# Shaping a minibinder against anaerobic ribonucleoside-triphosphate reductase-activating protein

The target was anaerobic ribonucleoside-triphosphate reductase-activating protein, or possibly one domain of it: MNYQTIIKDDLVNGEGVRCSLFVSGCSHGCDGCFNEEAWDYRSGQLFSTETVEIILQELKKPYVSGLSLLGGDPLMKKNIDEVLNLCKVVKETYPSKTIWCWSGYTLDEIMKNHAKDILQYLDVLVDGKFIESEKNLKLPFRGSNNQRILYKNKDF

The starting design was a 93-residue minibinder: SRYLTAQEFIDLHNGMIETFRELGVDDLERRARRSLSAYQRGDSPRTVDREMMSLLHAMIDVVDTTEDPRIEEIVLALLPDLVEVIQLYRAQN

Here is the predicted structure of the unmutated complex.
Amino acid sequence: MNYQTIIKDDLVNGEGVRCSLFVSGCSHGCDGCFNEEAWDYRSGQLFSTETVEIILQELKKPYVSGLSLLGGDPLMKKNIDEVLNLCKVVKETYPSKTIWCWSGYTLDEIMKNHAKDILQYLDVLVDGKFIESEKNLKLPFRGSNNQRILYKNKDF
Amino acid sequence: SRYLTAQEFIDLHNGMIETFRELGVDDLERRARRSLSAYQRGDSPRTVDREMMSLLHAMIDVVDTTEDPRIEEIVLALLPDLVEVIQLYRAQN
């Protein structure tokens, strides 16, 4: 898979200080999407073993709370295998660090599709497509009112 | 989902100022005083945010570079409290 960027020491995309990976590739086609450039799975940079080591080095910092997965959609078929492997390595290396994931799939869709195994690794899922008519920039961690913040052991 | 009160902002900053004074980390004490002063003066949300971020980055730098394990431990323990205040402040402004 490819990725757009890694934001180190991110305070915007999840609770606490995050290492945020912005993956490439999305097929949801949301109107008014903030980052249409990320829809192409070939855009950005190649995600590799070196990329995993960069992420692990950032997560080693005691003040970094965890990993955030955003950009396009981390749970797309073209991304899921590498995203699953990354989540597994992070949880094995740093069991106390949290993983947040944004997806245009709903929880119900994830439970029935190719990405269901991700739910064992996530601490927080922000689900639902961006919907321009429901846009609300006052929401924490969300762009539109239809999106939900879902917690492991409460919601899945 | 909780809201940051003015008293919570002030209490955190006064606690940090006292702690940084006791540790002798003068740059951190000065930045905490500037952040509190910007807030109490009623400076714009952008200005208050900038001062809090300047403090946060200086605290991270101290944690990463200090040779004193007491300073490292205490400054590291305060970081989550400041991050929470920054995130709540941004959500409200």
């Amino acid at each position: 898979m490819n990725y757009q960027t890694i934001i180190k020491d991110d305070l915007v995309n999840g609770e606490g200080v995050r290492c945020s990976l912005f993956v490439s590739g999305c097929s949801h086609g949301c109107d008014g999407c903030f980052n249409e450039e990320a829809w192409d799975y070939r855009s950005g940079q190649l995600f590799s073993t070196e990329t995993v080591e960069i992420i692990l080095q950032e997560l080693k910092k005691p003040y970094v709370s965890g990993l955030s997965l955003l950009g396009g959609d981390p749970l797309m078929k073209k991304n899921i295998d590498e995203v699953l492997n990354l989540c597994k390595v992070v949880k094995e290396t740093y069991p106390s660090k949290t993983i947040w994931c944004w997806s245009g799939y709903t929880l119900d869709e994830i439970m029935k599709n190719h990405a269901k195994d991700i739910l064992q690794y996530l601490d927080v899922l922000v689900d639902g497509k961006f919907i321009e008519s429901e846009k609300n920039l006052k929401l924490p961690f969300r762009g539109s009112n239809n999106q939900r913040i879902l917690y492991k052991n409460k919601d899945f | 989902s909780r809201y940051l009160t003015a008293q919570e902002f002030i209490d955190l900053h006064n606690g940090m100022i006292e702690t940084f004074r006791e540790l002798g980390v003068d740059d951190l004490e000065r930045r905490a005083r500037r952040s509190l002063s910007a807030y109490q003066r009623g400076d714009s949300p952008r200005t208050v945010d900038r001062e809090m971020m300047s403090l946060l980055h200086a605290m991270i730098d101290v944690v990463d570079t200090t040779e004193d394990p007491r300073i490292e431990e205490i400054v590291l323990a305060l970081l989550p409290d400041l991050v929470e205040v920054i995130q709540l402040y941004r959500a409200q402004n």

The site lay in target loops and had two neighboring parts: one around L11, V12 and the stretch from G14 to V17, with D9 nearby, and one around P62 and Y63. Binder helices 3 and 4 covered both. Every structure and binding effect described here was computed, and none was measured.

Each design was made from the best one so far, called the working design, and compared with it.

## Around target Y63

Engineered into the starting design, L76I loosened predicted binding. Binder L76, on helix 4, had rested against target P62 and Y63, whereas isoleucine reached only P62. Binder D64 also lost its hydrogen bond and packing with that tyrosine. Moving the side chain's branch closer to the backbone probably disturbed the fit around the ring, and leucine stayed.

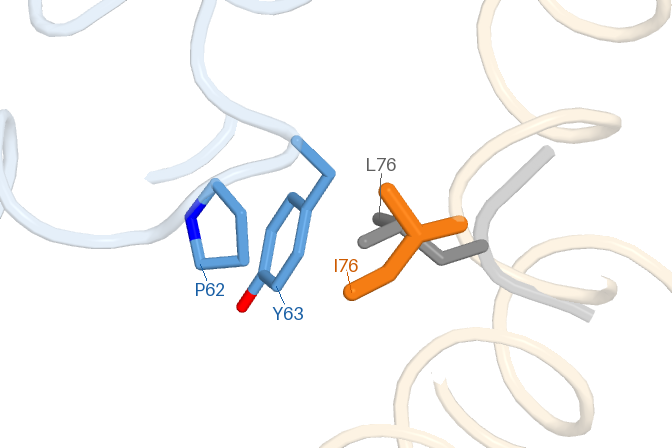
Binder change L76I beside target P62 and Y63, with the old side chain in gray, the new one in orange and target residues in blue. These views use one predicted model apiece and draw its polar contacts as dashes; some don't hold up in repeat predictions, and the text doesn't count them.

The modelled interaction of the I60V variant lost much strength against the working design. On helix 3, I60 had touched target Y63; with valine, the binder could not be placed reliably. Valine is one carbon shorter, which suggested that reach mattered here. The change was dropped.

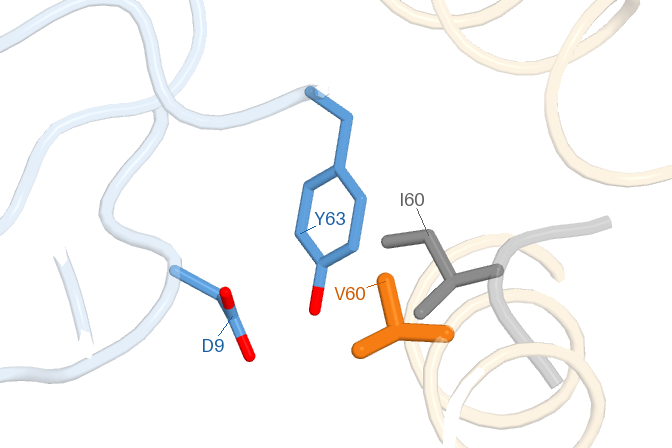
Binder change I60V with target D9 and Y63.

L79K against the working design gave a large predicted advantage to the working design. L79, on helix 4, had lain against target Y63, and the variant had no dependable binding arrangement. Burying a charged lysine would mean stripping water from it, a plausible cost at this nonpolar contact.

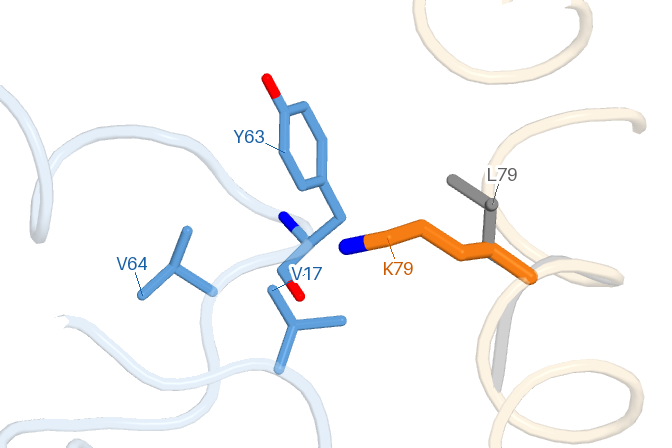
Binder change L79K, laid onto the earlier design's pose, with target V17, Y63 and V64.

Introduced together, L76Y/L79V greatly loosened predicted binding. Both leucines had met target Y63, and L76 also met target P62, but the new contacts could not be established. One side chain grew while the other shrank, and either could have spoiled the fit. Neither was kept.

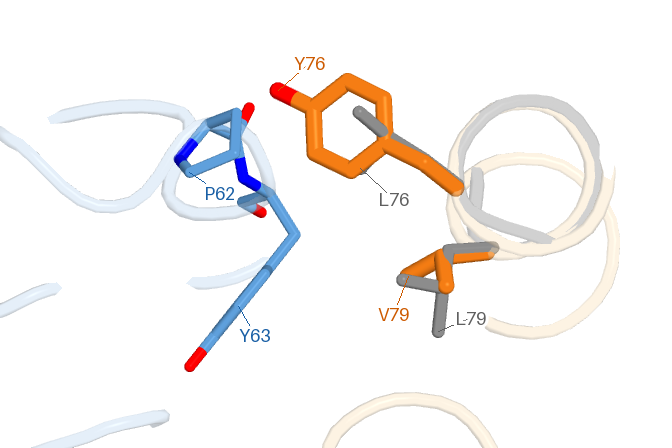
Binder changes L76Y/L79V, overlaid on the earlier design's pose, with target P62 and Y63.

## The target loop from L11 to V17

The L76I/Q87M variant was predicted to bind far more weakly than the working design. Q87, on helix 4, had hydrogen-bonded to the backbone of target L11, G14 and G16, and methionine has no amide to do so. No trustworthy complex emerged. Since L76I alone had done less harm, those bonds probably helped to anchor the binder.

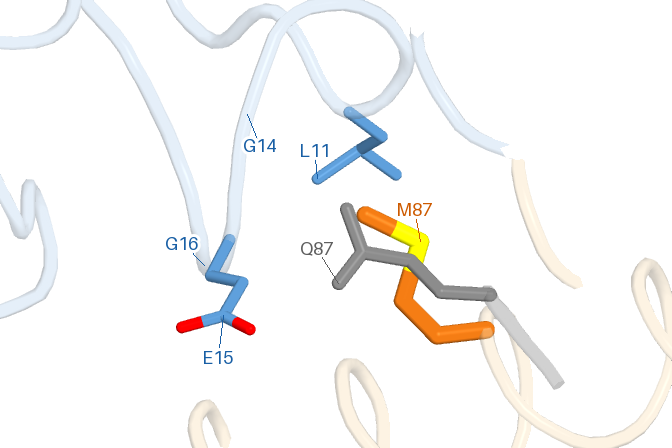
Binder change Q87M with target L11, G14, E15 and G16.

Between L79V/V83W and the working design, the computed advantage went heavily to the latter. V83, on helix 4, had nestled against target L11, G16 and V17, while L79 touched target Y63. The variant's placement was uncertain. Tryptophan may have crowded the loop, or valine at 79 may have fallen short of the tyrosine.

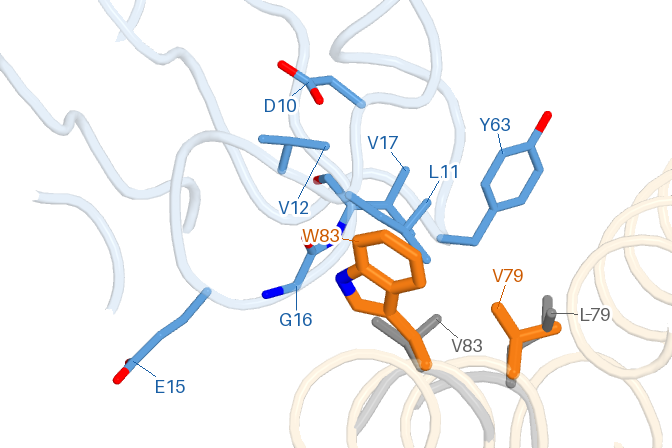
Binder changes L79V/V83W, laid onto the earlier design's pose, with target D10, L11, V12, E15, G16, V17 and Y63.

Built into helix 3, M53H weakened predicted binding. Methionine had only grazed target L11, while histidine packed against it. More contact was therefore no guarantee of improvement, perhaps because a polar ring made a poor partner for leucine. Methionine was retained.

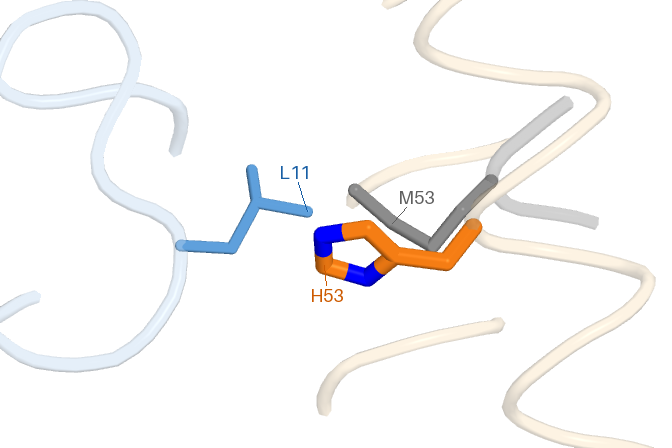
Binder change M53H beside target L11.

## Across target D9, L11 and Y63

The modelled interaction of I60F/D64N kept about the strength of the working design. Phenylalanine at 60 retained target Y63 and also reached target D9 and V17. Asparagine at 64 preserved the hydrogen bond to that tyrosine but lost the packing against it. A gain and a loss may have cancelled, and the pair was not adopted.

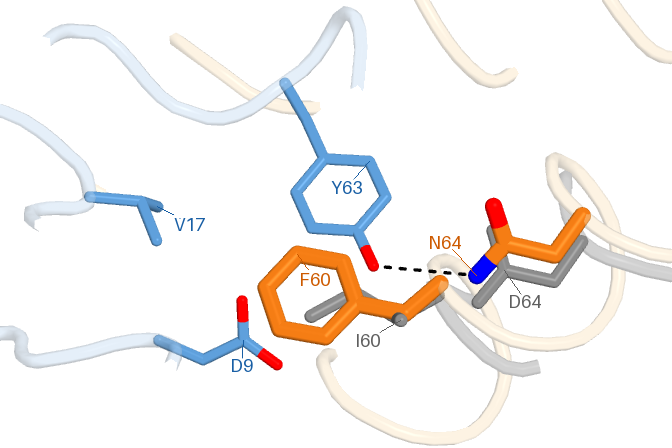
Binder changes I60F/D64N with target D9, V17 and Y63.

I86Y against the working design gave a large predicted advantage to the variant. This helix 4 position touched target L11 both before and after. Elsewhere, binder I60 gained contact with target D9 and binder Q87 with target E15, while binder V83 lost target L11 and V17. Binder D64 also came close to target D9, pairing two negative charges.

The broad ring may have covered the target leucine better and shifted the binder slightly, although these mixed contacts did not explain the size of the gain. The I86Y variant became the working design.

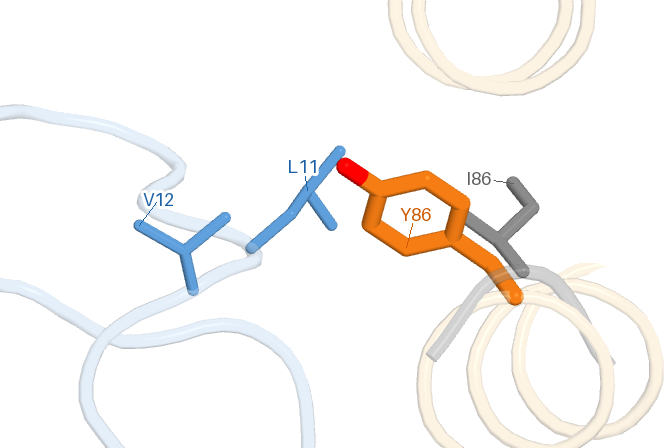
Binder change I86Y with target L11 and V12.

Added to this new working design, L79Q/A91M/N93G sharply loosened predicted binding. L79 had leaned on target Y63, A91 had just brushed target K138 and P140, and terminal N93 had no consistent partner. The variant could not be positioned with confidence. Polar glutamine at 79 was a reasonable suspect, given the lysine result, but it was not tested alone. All three changes were discarded.

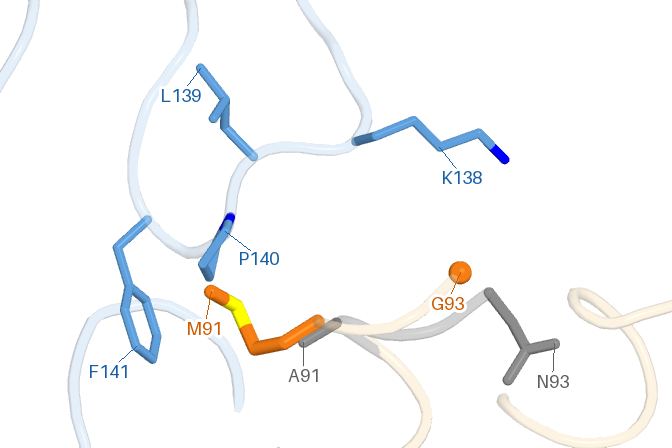
Binder changes A91M/N93G, overlaid on the earlier design's pose, with target K138, L139, P140 and F141.

## The binder residues flanking target Y63

The computed interaction of the L79I variant lost strength against the working design. Isoleucine still touched target Y63, but binder I60 lost target D9, and binder D64 moved away from that like charge. Even an isomer did not substitute for leucine, suggesting that position 79 depended on shape as well as hydrophobicity.

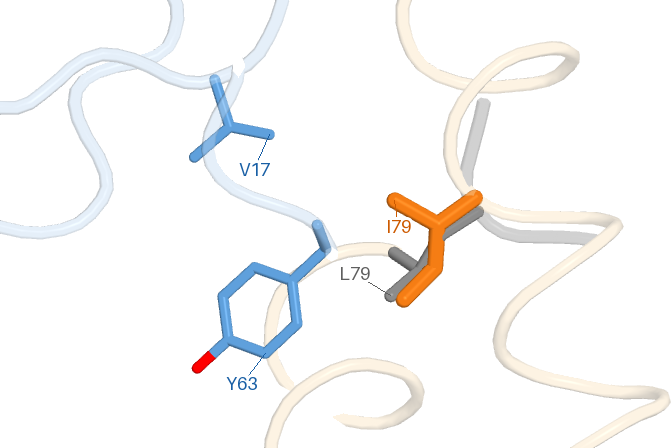
Binder change L79I with target V17 and Y63.

P80F against the working design was roughly a tie in predicted binding. The proline in helix 4 had made no lasting target contact. Phenylalanine reached target Y63, and binder V83 regained target L11 and V17. The contacts did not reveal why this extra packing brought no clear benefit, and the working design stayed as it was.

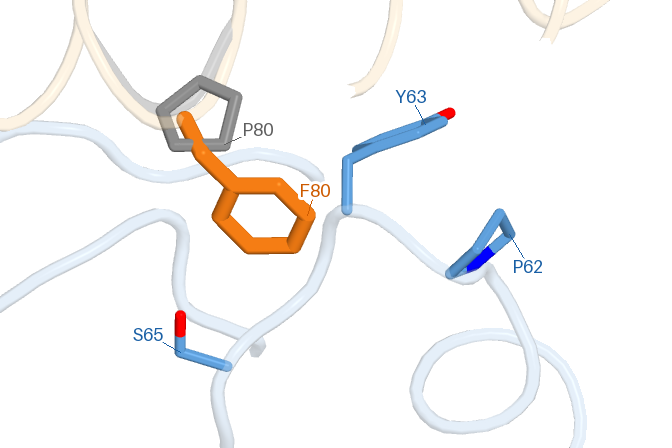
Binder change P80F with target P62, Y63 and S65.

Engineered into helix 3, H57K/D64L loosened predicted binding. H57 had touched target L11, whereas lysine found no regular partner. Leucine at 64 removed the like-charge pairing with target D9 and still packed against target Y63, but gave up the hydrogen bond. Binder V83 regained target L11. The losses apparently outweighed the gains, though neither change could be singled out, and both were dropped.

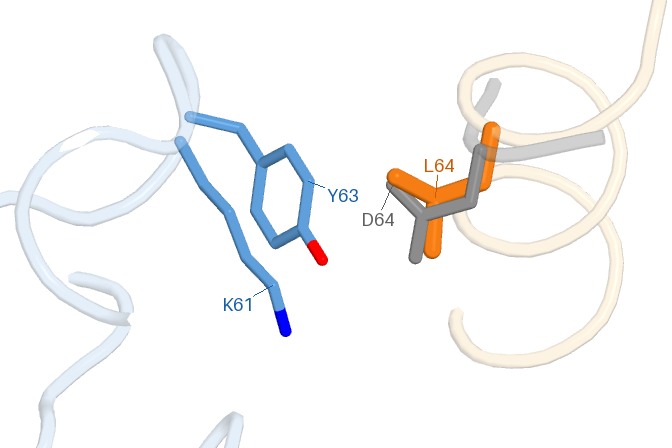
Binder change D64L with target K61 and Y63.

## The face formed by binder helices 3 and 4

The modelled interaction of G15L/I60M/E72G gained strength over the working design. Methionine at 60 kept target D9 and Y63 and added target V17. Binder V83 recovered target L11 and V17, and binder D64 no longer sat close to target D9.

A long, flexible side chain plausibly suited the space between the two parts of the site. Binder positions 15, on helix 1, and 72, on helix 4, made no persistent target contact before or after, but they could have acted through the fold. The credit therefore belonged to the set, and all three were carried forward.

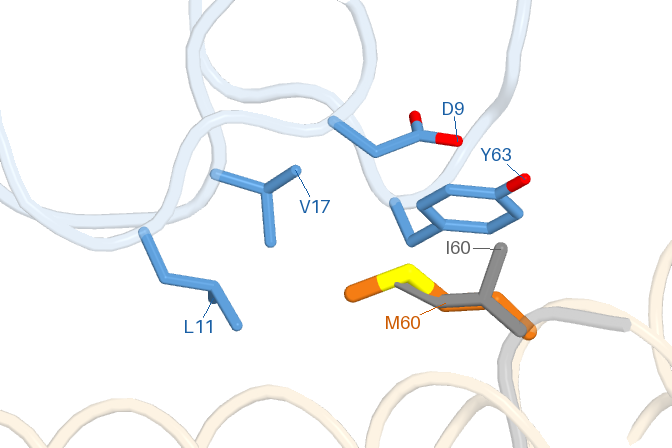
Binder change I60M with target D9, L11, V17 and Y63.

L56I/P80F against that working design gave the predicted advantage to the variant. Position 56, on helix 3, touched target L11 as either isomer, and F80 again added a contact with target Y63. P80F alone had tied in an earlier background, so the gain might have come from L56I, from the pair, or from phenylalanine in its new surroundings. Both changes joined the working design.

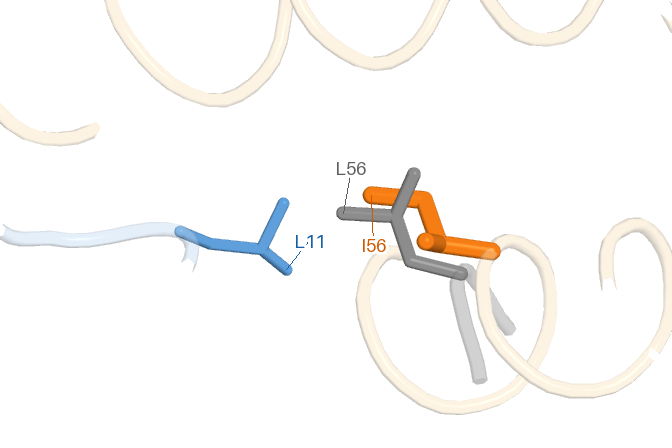
Binder change L56I beside target L11.

Placed in the working design, V63W/L76Y/Q87S greatly weakened predicted binding. Binder V63 and L76 had both met target Y63, while binder Q87 had bonded to the target loop's backbone and lain against target E15 and G16. No reliable arrangement was found for the variant. Two bulky rings may have crowded the tyrosine, and serine may have been too short to reach the backbone. None was kept.

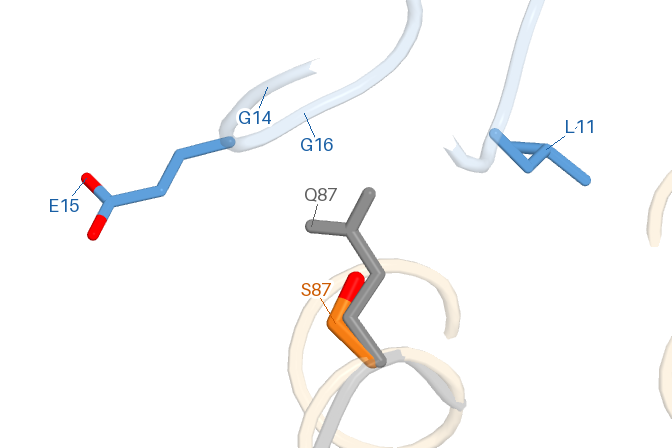
Binder change Q87S, laid onto the earlier design's pose, with target L11, G14, E15 and G16.

## The whole interface

The best design overall carried G15L/L56I/I60M/E72G/P80F/I86Y. It was predicted to bind far better than the starting design, and its interface was modelled with confidence.

Its sequence was: SRYLTAQEFIDLHNLMIETFRELGVDDLERRARRSLSAYQRGDSPRTVDREMMSLIHAMMDVVDTTEDPRIGEIVLALLFDLVEVYQLYRAQN

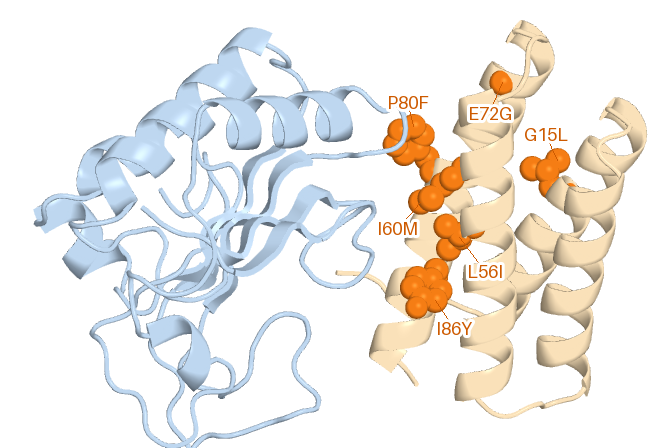
The final complex, with the target in pale blue, the binder in pale orange and the side chains that differ from the start as orange spheres.

Around target Y63, the predictions favored a closely fitted nonpolar cradle of binder M60, V63, L76, L79 and F80, with a hydrogen-bonding side chain at 64. Leucine was preferred even to isoleucine at 76 and 79. Position 60 accommodated larger hydrophobic residues that also reached target V17, although these were tried only alongside other changes.

Around target L11, the predictions favored nonpolar packing from binder M53, I56 and a compact V83, together with tyrosine at 86, the only change that improved a design on its own. Binder Q87 supplied an amide for the target loop's backbone, and binder R90 rested on target V12.

The predictions argued against shortening binder position 60, putting lysine at 79, placing histidine at 53 or giving up the glutamine at 87. Bulky aromatics at 63, 76 or 83 and loss of the hydrogen bond at 64 also looked worth avoiding, though that evidence came only from designs with other changes or other lost contacts.